# Side-chain swaps in a minibinder against a Flavobacterium T9SS sorting domain

Target, a Flavobacterium T9SS type A sorting domain-containing protein: MLLQVDSYHLGNIPFEPNKIVSFYPNPVNDRITIQLSAIIQLQKAEIYNTLGQFVATETNADFTVNQLSNGVHPIKIKTSKGVIQKNFIKK

Starting binder, 67 residues: SSPEDEAALNAFLNKVVDSPQFEQEFLDFAKEKYGLKTDKEAEKKLDDMSPKEFLAVAKEFEAARAQ

This is the structural model for those sequences.
């Protein structure tokens, strides 16, 4: 499980101590990681293209996006407690 | 679960993920409610809950905050 640690994070985790859902790197070229609060578990992520069309389902918090077009991609994060809607930037 | 419960869960989750202060208050509430000592214990307790149980606790928390 990818857990939020305190504000003095390791180098591979984003330095955003006040956020409990984040994506790194963002913008992303190839491989993105979803960081979630410890009170919820990732079940799957549904990724959409820049036109808002469904593209892929990912069940791991770490996955490749090199196949996506550049731009803003909606992502629905389905968790053990509900759904979180966010965006990430592919470059 | 019902569409209304799903909507309430999603709304609550979005508040949690958008505000570390809101999450910390929720963790403090859970620690008090369940007699837990640490944030990690409260996190595990909450993580282990069913969506229905979690929503009930979330509603209790929001009611307590409004007072």
């Amino acid at each position: 499980m990818l857990l939020q640690v305190d504000s003095y994070h390791l180098g591979n985790i984003p330095f955003e101590p006040n956020k409990i859902v984040s994506f790194y790197p963002n913008p992303v070229n190839d491989r993105i990681t979803i960081q979630l609060s410890a009170i919820i578990q990732l079940q799957k992520a549904e990724i959409y293209n820049t036109l808002g069309q469904f593209v892929a389902t990912e069940t791991n918090a770490d996955f490749t996006v090199n196949q996506l077009s550049n731009g803003v991609h909606p992502i629905k994060i389905k968790t053990s407690k509900g759904v979180i809607q966010k965006n990430f930037i592919k470059k | 679960s019902s569409p209304e419960d799903e909507a309430a869960l999603n709304a609550f989750l979005n508040k949690v993920v958008d505000s570390p202060q809101f999450e910390q208050e929720f963790l403090d509430f859970a620690k008090e409610k369940y007699g837990l000592k640490t944030d990690k214990e409260a996190e595990k307790k909450l993580d282990d809950m069913s969506p229905k149980e979690f929503l009930a606790v979330a509603k209790e928390f929001e009611a307590a905050r409004a007072q």

The site combined the target's A38–Q41 loop with K81, G82, V83, I84 and K86, with I20 and V21 to one side. The binder's first helix lay mainly against K81–K86, and its other three helices all reached target I39.

All structures and binding outcomes were computed, not measured. Each candidate was built on the incumbent, the best design up to that point, and compared with it. Swaps always refer to binder residues.

## F54->S

F54, in helix 4, packed against target I39 and K81. The F54->S candidate showed poorer predicted binding and could not be placed reliably on the target. Serine probably left too little nonpolar surface to cover isoleucine and the lysine's hydrocarbon stem.

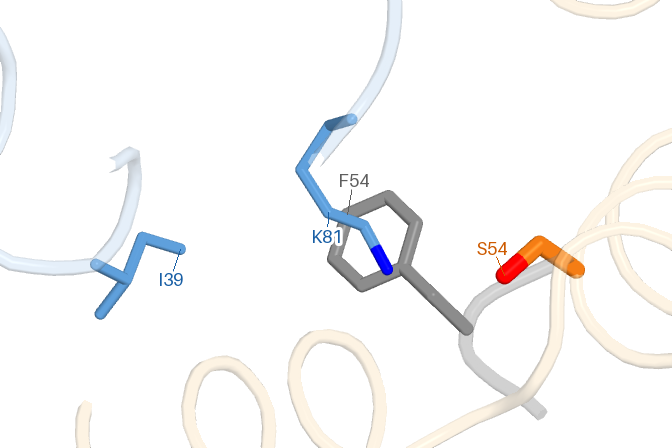
F54->S beside target I39 and K81, with the old side chain gray, the new one orange and target residues blue. The close-ups each come from a single predicted structure, whose polar contacts are dashed; the text goes by what most predictions agree on, which may be fewer bonds.

## E43->W

E43, in helix 3, rested on target A38 and I39. Versus the incumbent, E43->W was modelled as the weaker binder. Its position on the target was uncertain, perhaps because of the indole's bulk or the lost negative charge.

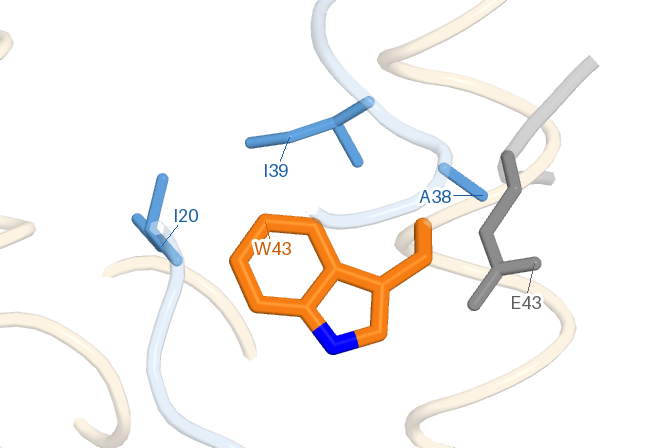
E43->W with target I20, A38 and I39.

## L9->Y

L9, in helix 1, only grazed target K81. L9->Y was a predicted setback. No dependable complex emerged, and so faint an original contact offered little explanation.

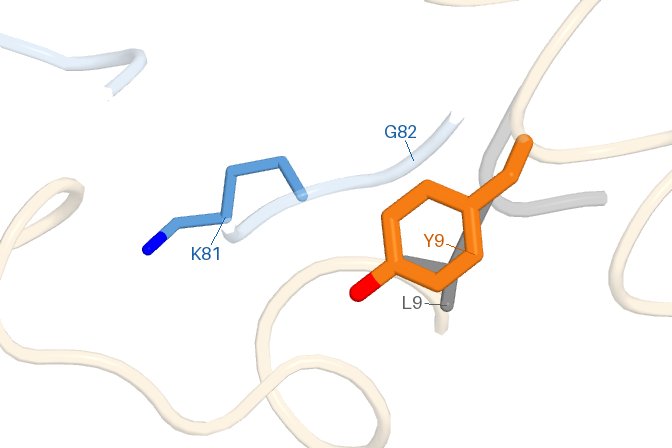
L9->Y near target K81 and G82.

## L13->V

L13, in helix 1, sat against target I40, K81, G82 and I84. L13->V was predicted to enhance affinity greatly, and it became the incumbent. Valine kept I40, K81 and I84 but gave up G82, while binder V16 gained contact with I40. The shorter side chain may have let the helix settle more closely onto this nonpolar patch.

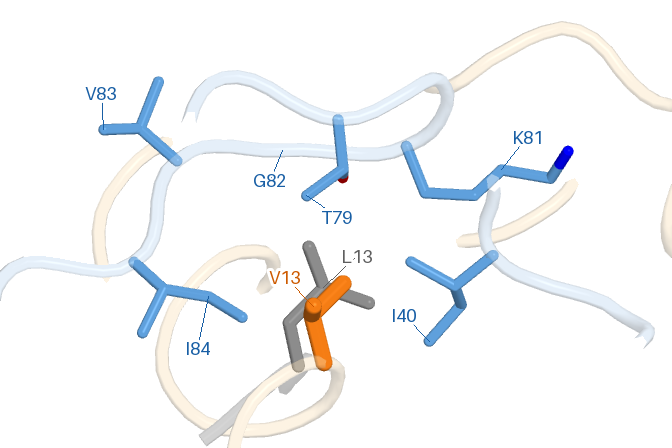
L13->V among target I40, K81, G82 and I84.

## D18->A

D18, at the end of helix 1, formed a salt bridge with target K86. With D18->A, the modelled hold on the target was weaker than the incumbent's. Alanine merely brushed target I20, and losing the charge pair was the likely cost.

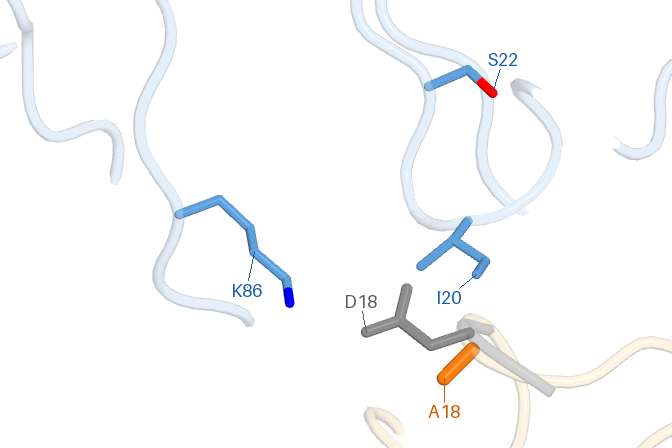
D18->A with target I20, S22 and K86.

## S19->P

S19, in the loop after helix 1, lightly touched target I20. The S19->P candidate showed far poorer predicted binding and had no trustworthy placement. Proline restricts the backbone and lacks an amide hydrogen, so it may have distorted the turn, although losing serine's hydroxyl could also have mattered.

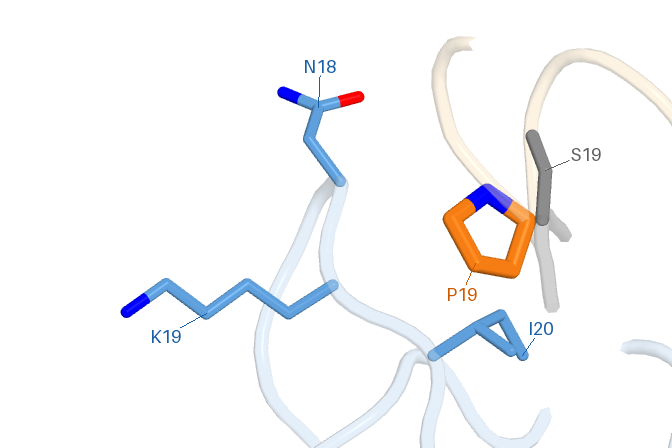
S19->P laid onto the earlier design's pose, near target N18, K19 and I20.

## M49->W and F54->M

The backbone of loop residue M49 hydrogen-bonded to target K81, and F54 covered target I39 and K81. Versus the incumbent, this candidate was expected to be a much weaker binder. Its binding mode was unresolved. Either a bulky tryptophan or the missing phenyl ring could have disturbed the surroundings of K81.

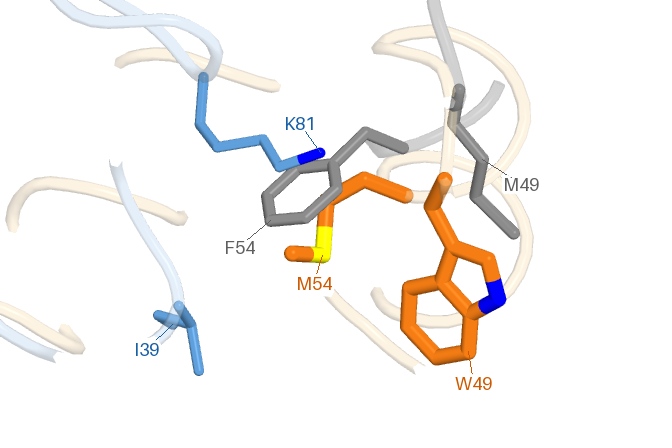
M49->W and F54->M beside target I39 and K81.

## Q24->R

Q24, in helix 2, had no persistent contact with the target. Q24->R was likely a setback in the modelled complex. Arginine made no lasting contact either, and binder L9 lost its packing on target K81. The contacts did not show how the swap led to this.

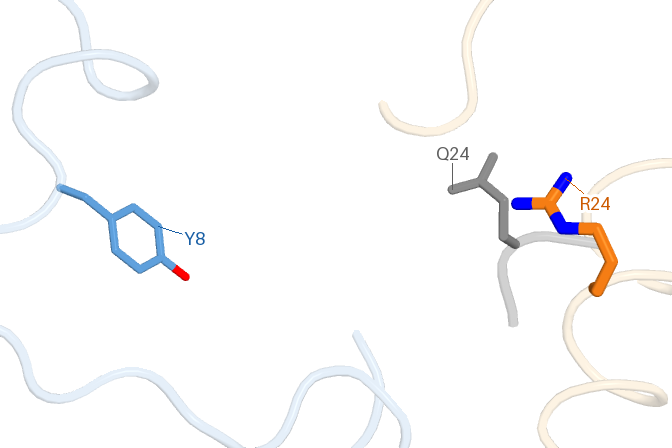
Q24->R with target Y8.

## S19->K and E43->K

S19 skimmed target I20, while E43 lay on target A38 and I39. The pair was predicted to reduce affinity sharply, and no reliable arrangement was found. Added positive charge may have suited this lysine-bearing site poorly, but neither swap was tested alone.

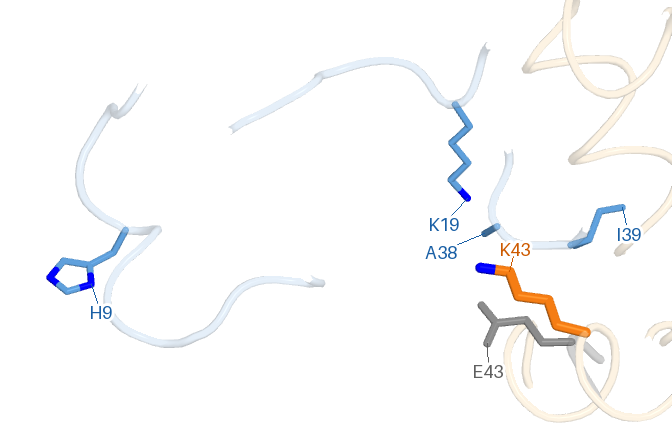
E43->K with target H9, K19, A38 and I39.

## N10->I and P20->H

N10, in helix 1, packed on target V83 and hydrogen-bonded to its backbone. P20, at the start of helix 2, touched target I20. With both swaps, the computed association was much weaker than the incumbent's, and the docking was uncertain. Isoleucine's side chain cannot make that hydrogen bond, and histidine lacks proline's rigidity, so either could have contributed.

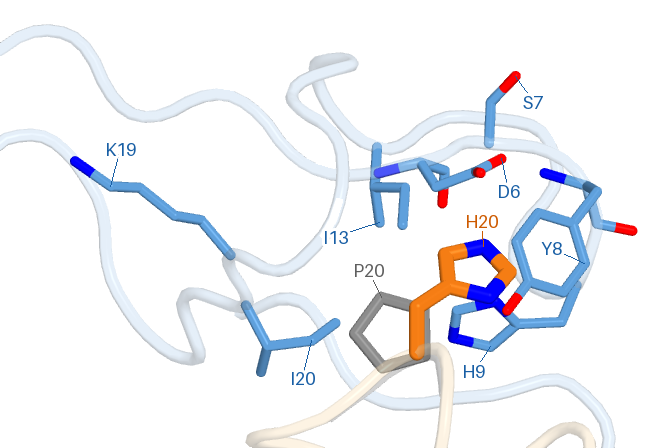
P20->H laid onto the earlier design's pose, near target Y8, H9, K19 and I20.

## Q21->E

Q21, in helix 2, made no consistent target contact. The Q21->E candidate showed better predicted binding and became the incumbent, retaining V13. Glutamate also lacked a regular partner, so contacts did not explain the gain. A negative charge near the start of a helix can stabilize it, which may have helped.

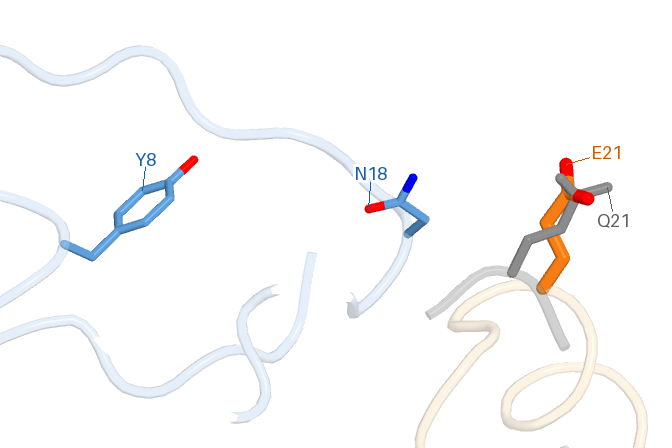
Q21->E with target Y8 and N18.

## V17->S and D18->N

V17, in helix 1, packed on target L36 and I84, and D18 paired with target K86. Versus the incumbent, this candidate was predicted to be by far the weaker binder. S17 touched target V21 instead, and N18 made only a neutral hydrogen bond to K86. Binder V13 and V16 lost target I40, although binder N14 gained a hydrogen bond to the target's V83 backbone. Reduced nonpolar packing and the missing salt bridge plausibly both contributed.

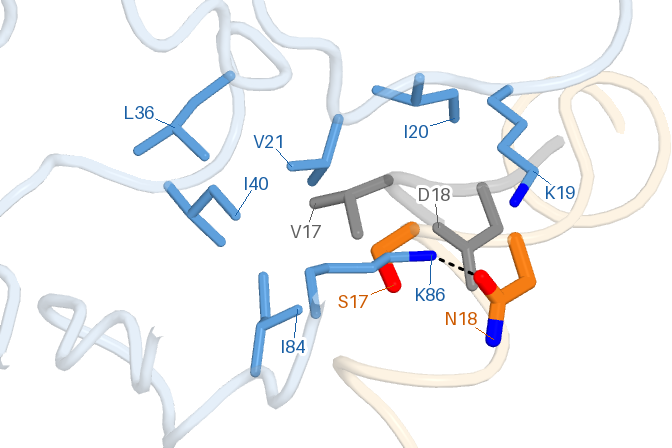
V17->S and D18->N with target V21, L36, I40, I84 and K86.

## V17->F

V17 again started against target L36 and I84. V17->F was a large predicted setback. The ring kept both contacts and added target S22 and K86, while binder N14 hydrogen-bonded to the target's V83 backbone. Extra contact evidently did not mean a better fit, and the spot probably suited a compact nonpolar side chain.

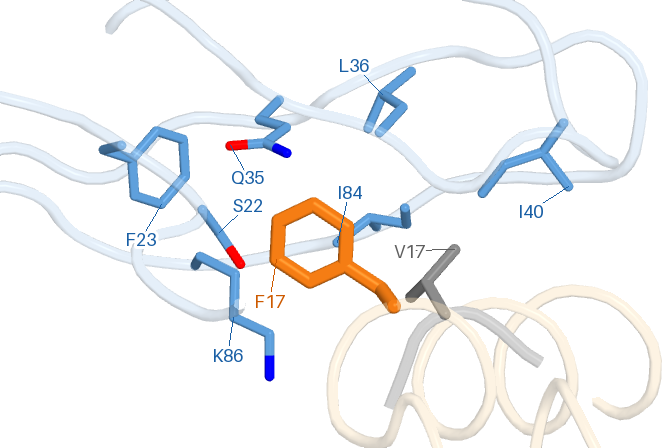
V17->F among target S22, L36, I84 and K86.

## L46->M and D47->Q

In helix 3, L46 packed on target I39, while D47 touched and hydrogen-bonded to target Q41. Both backbones hydrogen-bonded to target K81. The swaps were predicted to lower affinity greatly. M46 kept leucine's contacts, and Q47 kept K81 but traded Q41 for I39 packing and a hydrogen bond to the target's A38 backbone. Binder N14 gained a hydrogen bond to the target's V83 backbone, while binder L9 and V16 lost K81 and I40, respectively. The longer glutamine may have unsettled the fit, though methionine's share was unknown.

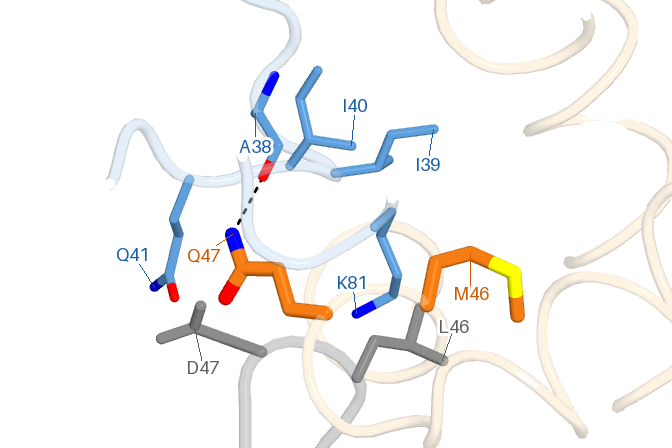
L46->M and D47->Q with target A38, I39, Q41 and K81.

## D18->E and E43->Q

D18 formed its salt bridge with target K86, and E43 lay against target A38 and I39. In this candidate, the modelled grip was far weaker than the incumbent's. Both new residues kept those contacts, leaving the drop unexplained. Extra length at 18 or lost charge at 43 might have mattered.

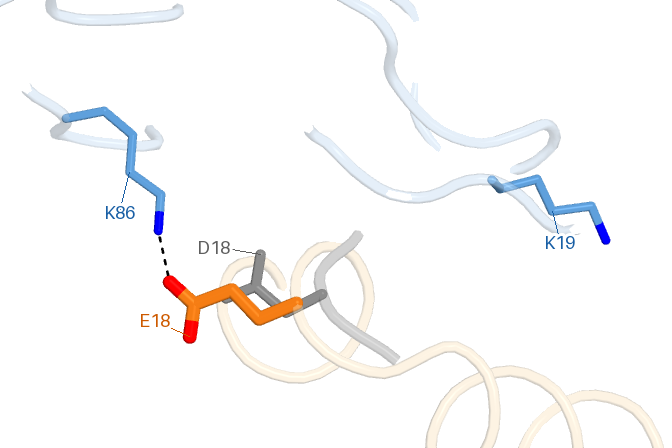
D18->E beside target K19 and K86.

## F61->V

F61, in helix 4, had no sustained target contact. The F61->V candidate showed much poorer predicted binding. Valine made none either, but the binder shifted. Its V13 lost target I40 and K81, and its V16 lost I39. Binder N14 gained hydrogen bonds to the target backbone at V83 and Q85, and binder V17 reached I20. The ring may have supported the fold that positioned helix 1.

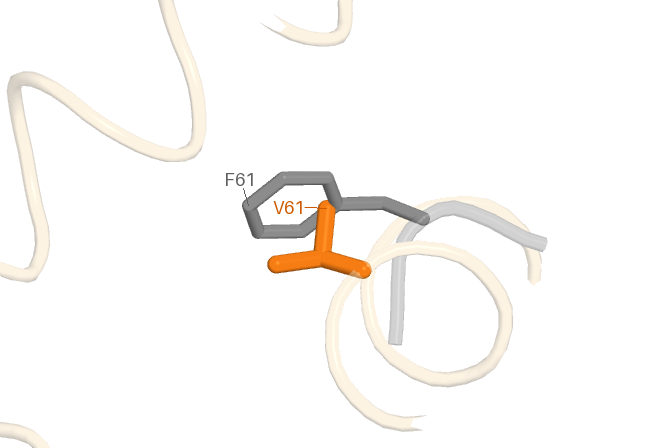
F61->V, with no target residue close enough to be drawn.

## N14->E and A58->G

N14, in helix 1, packed on target I84, whereas A58, in helix 4, had no regular target contact. Versus the incumbent, this candidate was predicted to be the stronger binder, and both swaps were kept. E14 retained I84 and added packing and a salt bridge with target K86. G58 still had no regular contact, but binder P51 gained target K81 and binder F54 gained I40. The charge pair was a plausible cause, though glycine may also have let helix 4 settle differently.

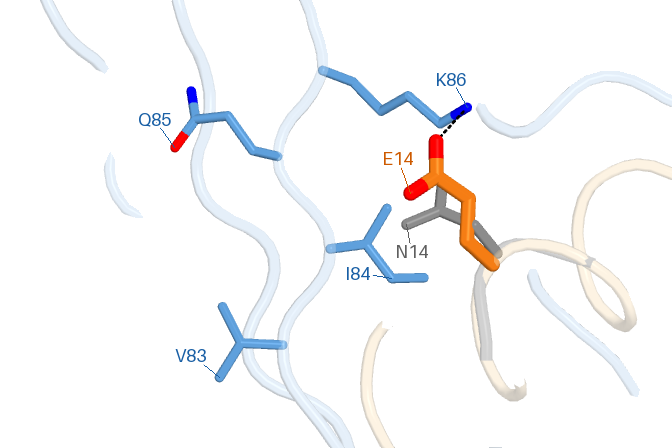
N14->E with target V83, I84, Q85 and K86.

## D47->E

D47 packed on target I39 and Q41, hydrogen-bonded to Q41, and bonded to K81 through its own backbone. D47->E was a predicted step backward. Glutamate kept the hydrogen bonds but lost the packing, suggesting that the shorter aspartate fitted the loop more snugly.

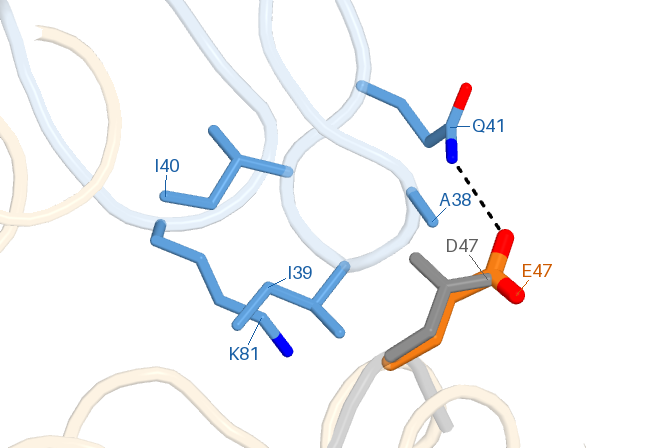
D47->E with target I39, Q41 and K81.

## The final design

The best design carried L13->V, N14->E, Q21->E and A58->G. It had a confidently modelled interface and was predicted to bind far better than the start.

Final sequence: SSPEDEAALNAFVEKVVDSPEFEQEFLDFAKEKYGLKTDKEAEKKLDDMSPKEFLAVGKEFEAARAQ

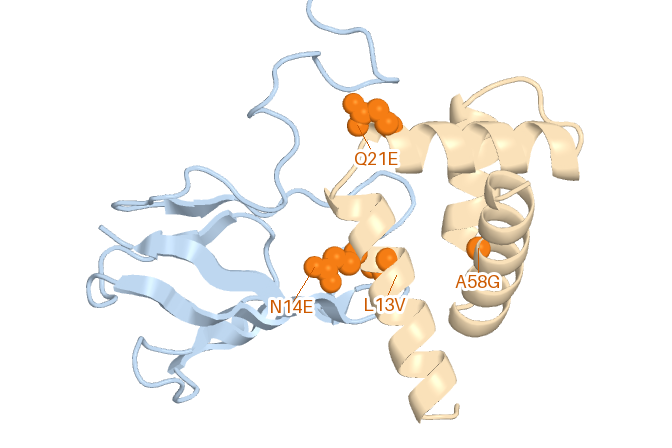
The final complex, with the target pale blue, the binder pale orange and side chains that differ from the start as orange spheres.

## What the predictions favored against this target

The target's L36, I39, I40 and I84 offered a nonpolar surface. The predictions favored compact valines at binder positions 13 and 17, backed by V16, with F26, L46 and F54 covering I39. Larger side chains fared worse at both 13 and 17.

Polar contacts framed this patch. The favored design placed acidic E14 and D18 at target K86, N10 at the target's V83 backbone, short D47 at target Q41, and E43 over target A38 and I39. Binder backbone groups at 46, 47 and 49 held target K81. Away from steady contact, the models preferred glutamate at 21 and phenylalanine at 61.

The predictions argued against added bulk at 9, 17 or 43, proline at 19, arginine at 24, removing the charge at 18, lengthening 47, and shrinking the aromatics at 54 or 61. Evidence against the lysine swaps and the changes at 10, 20, 46 and 49 was less direct, because each came paired with another swap.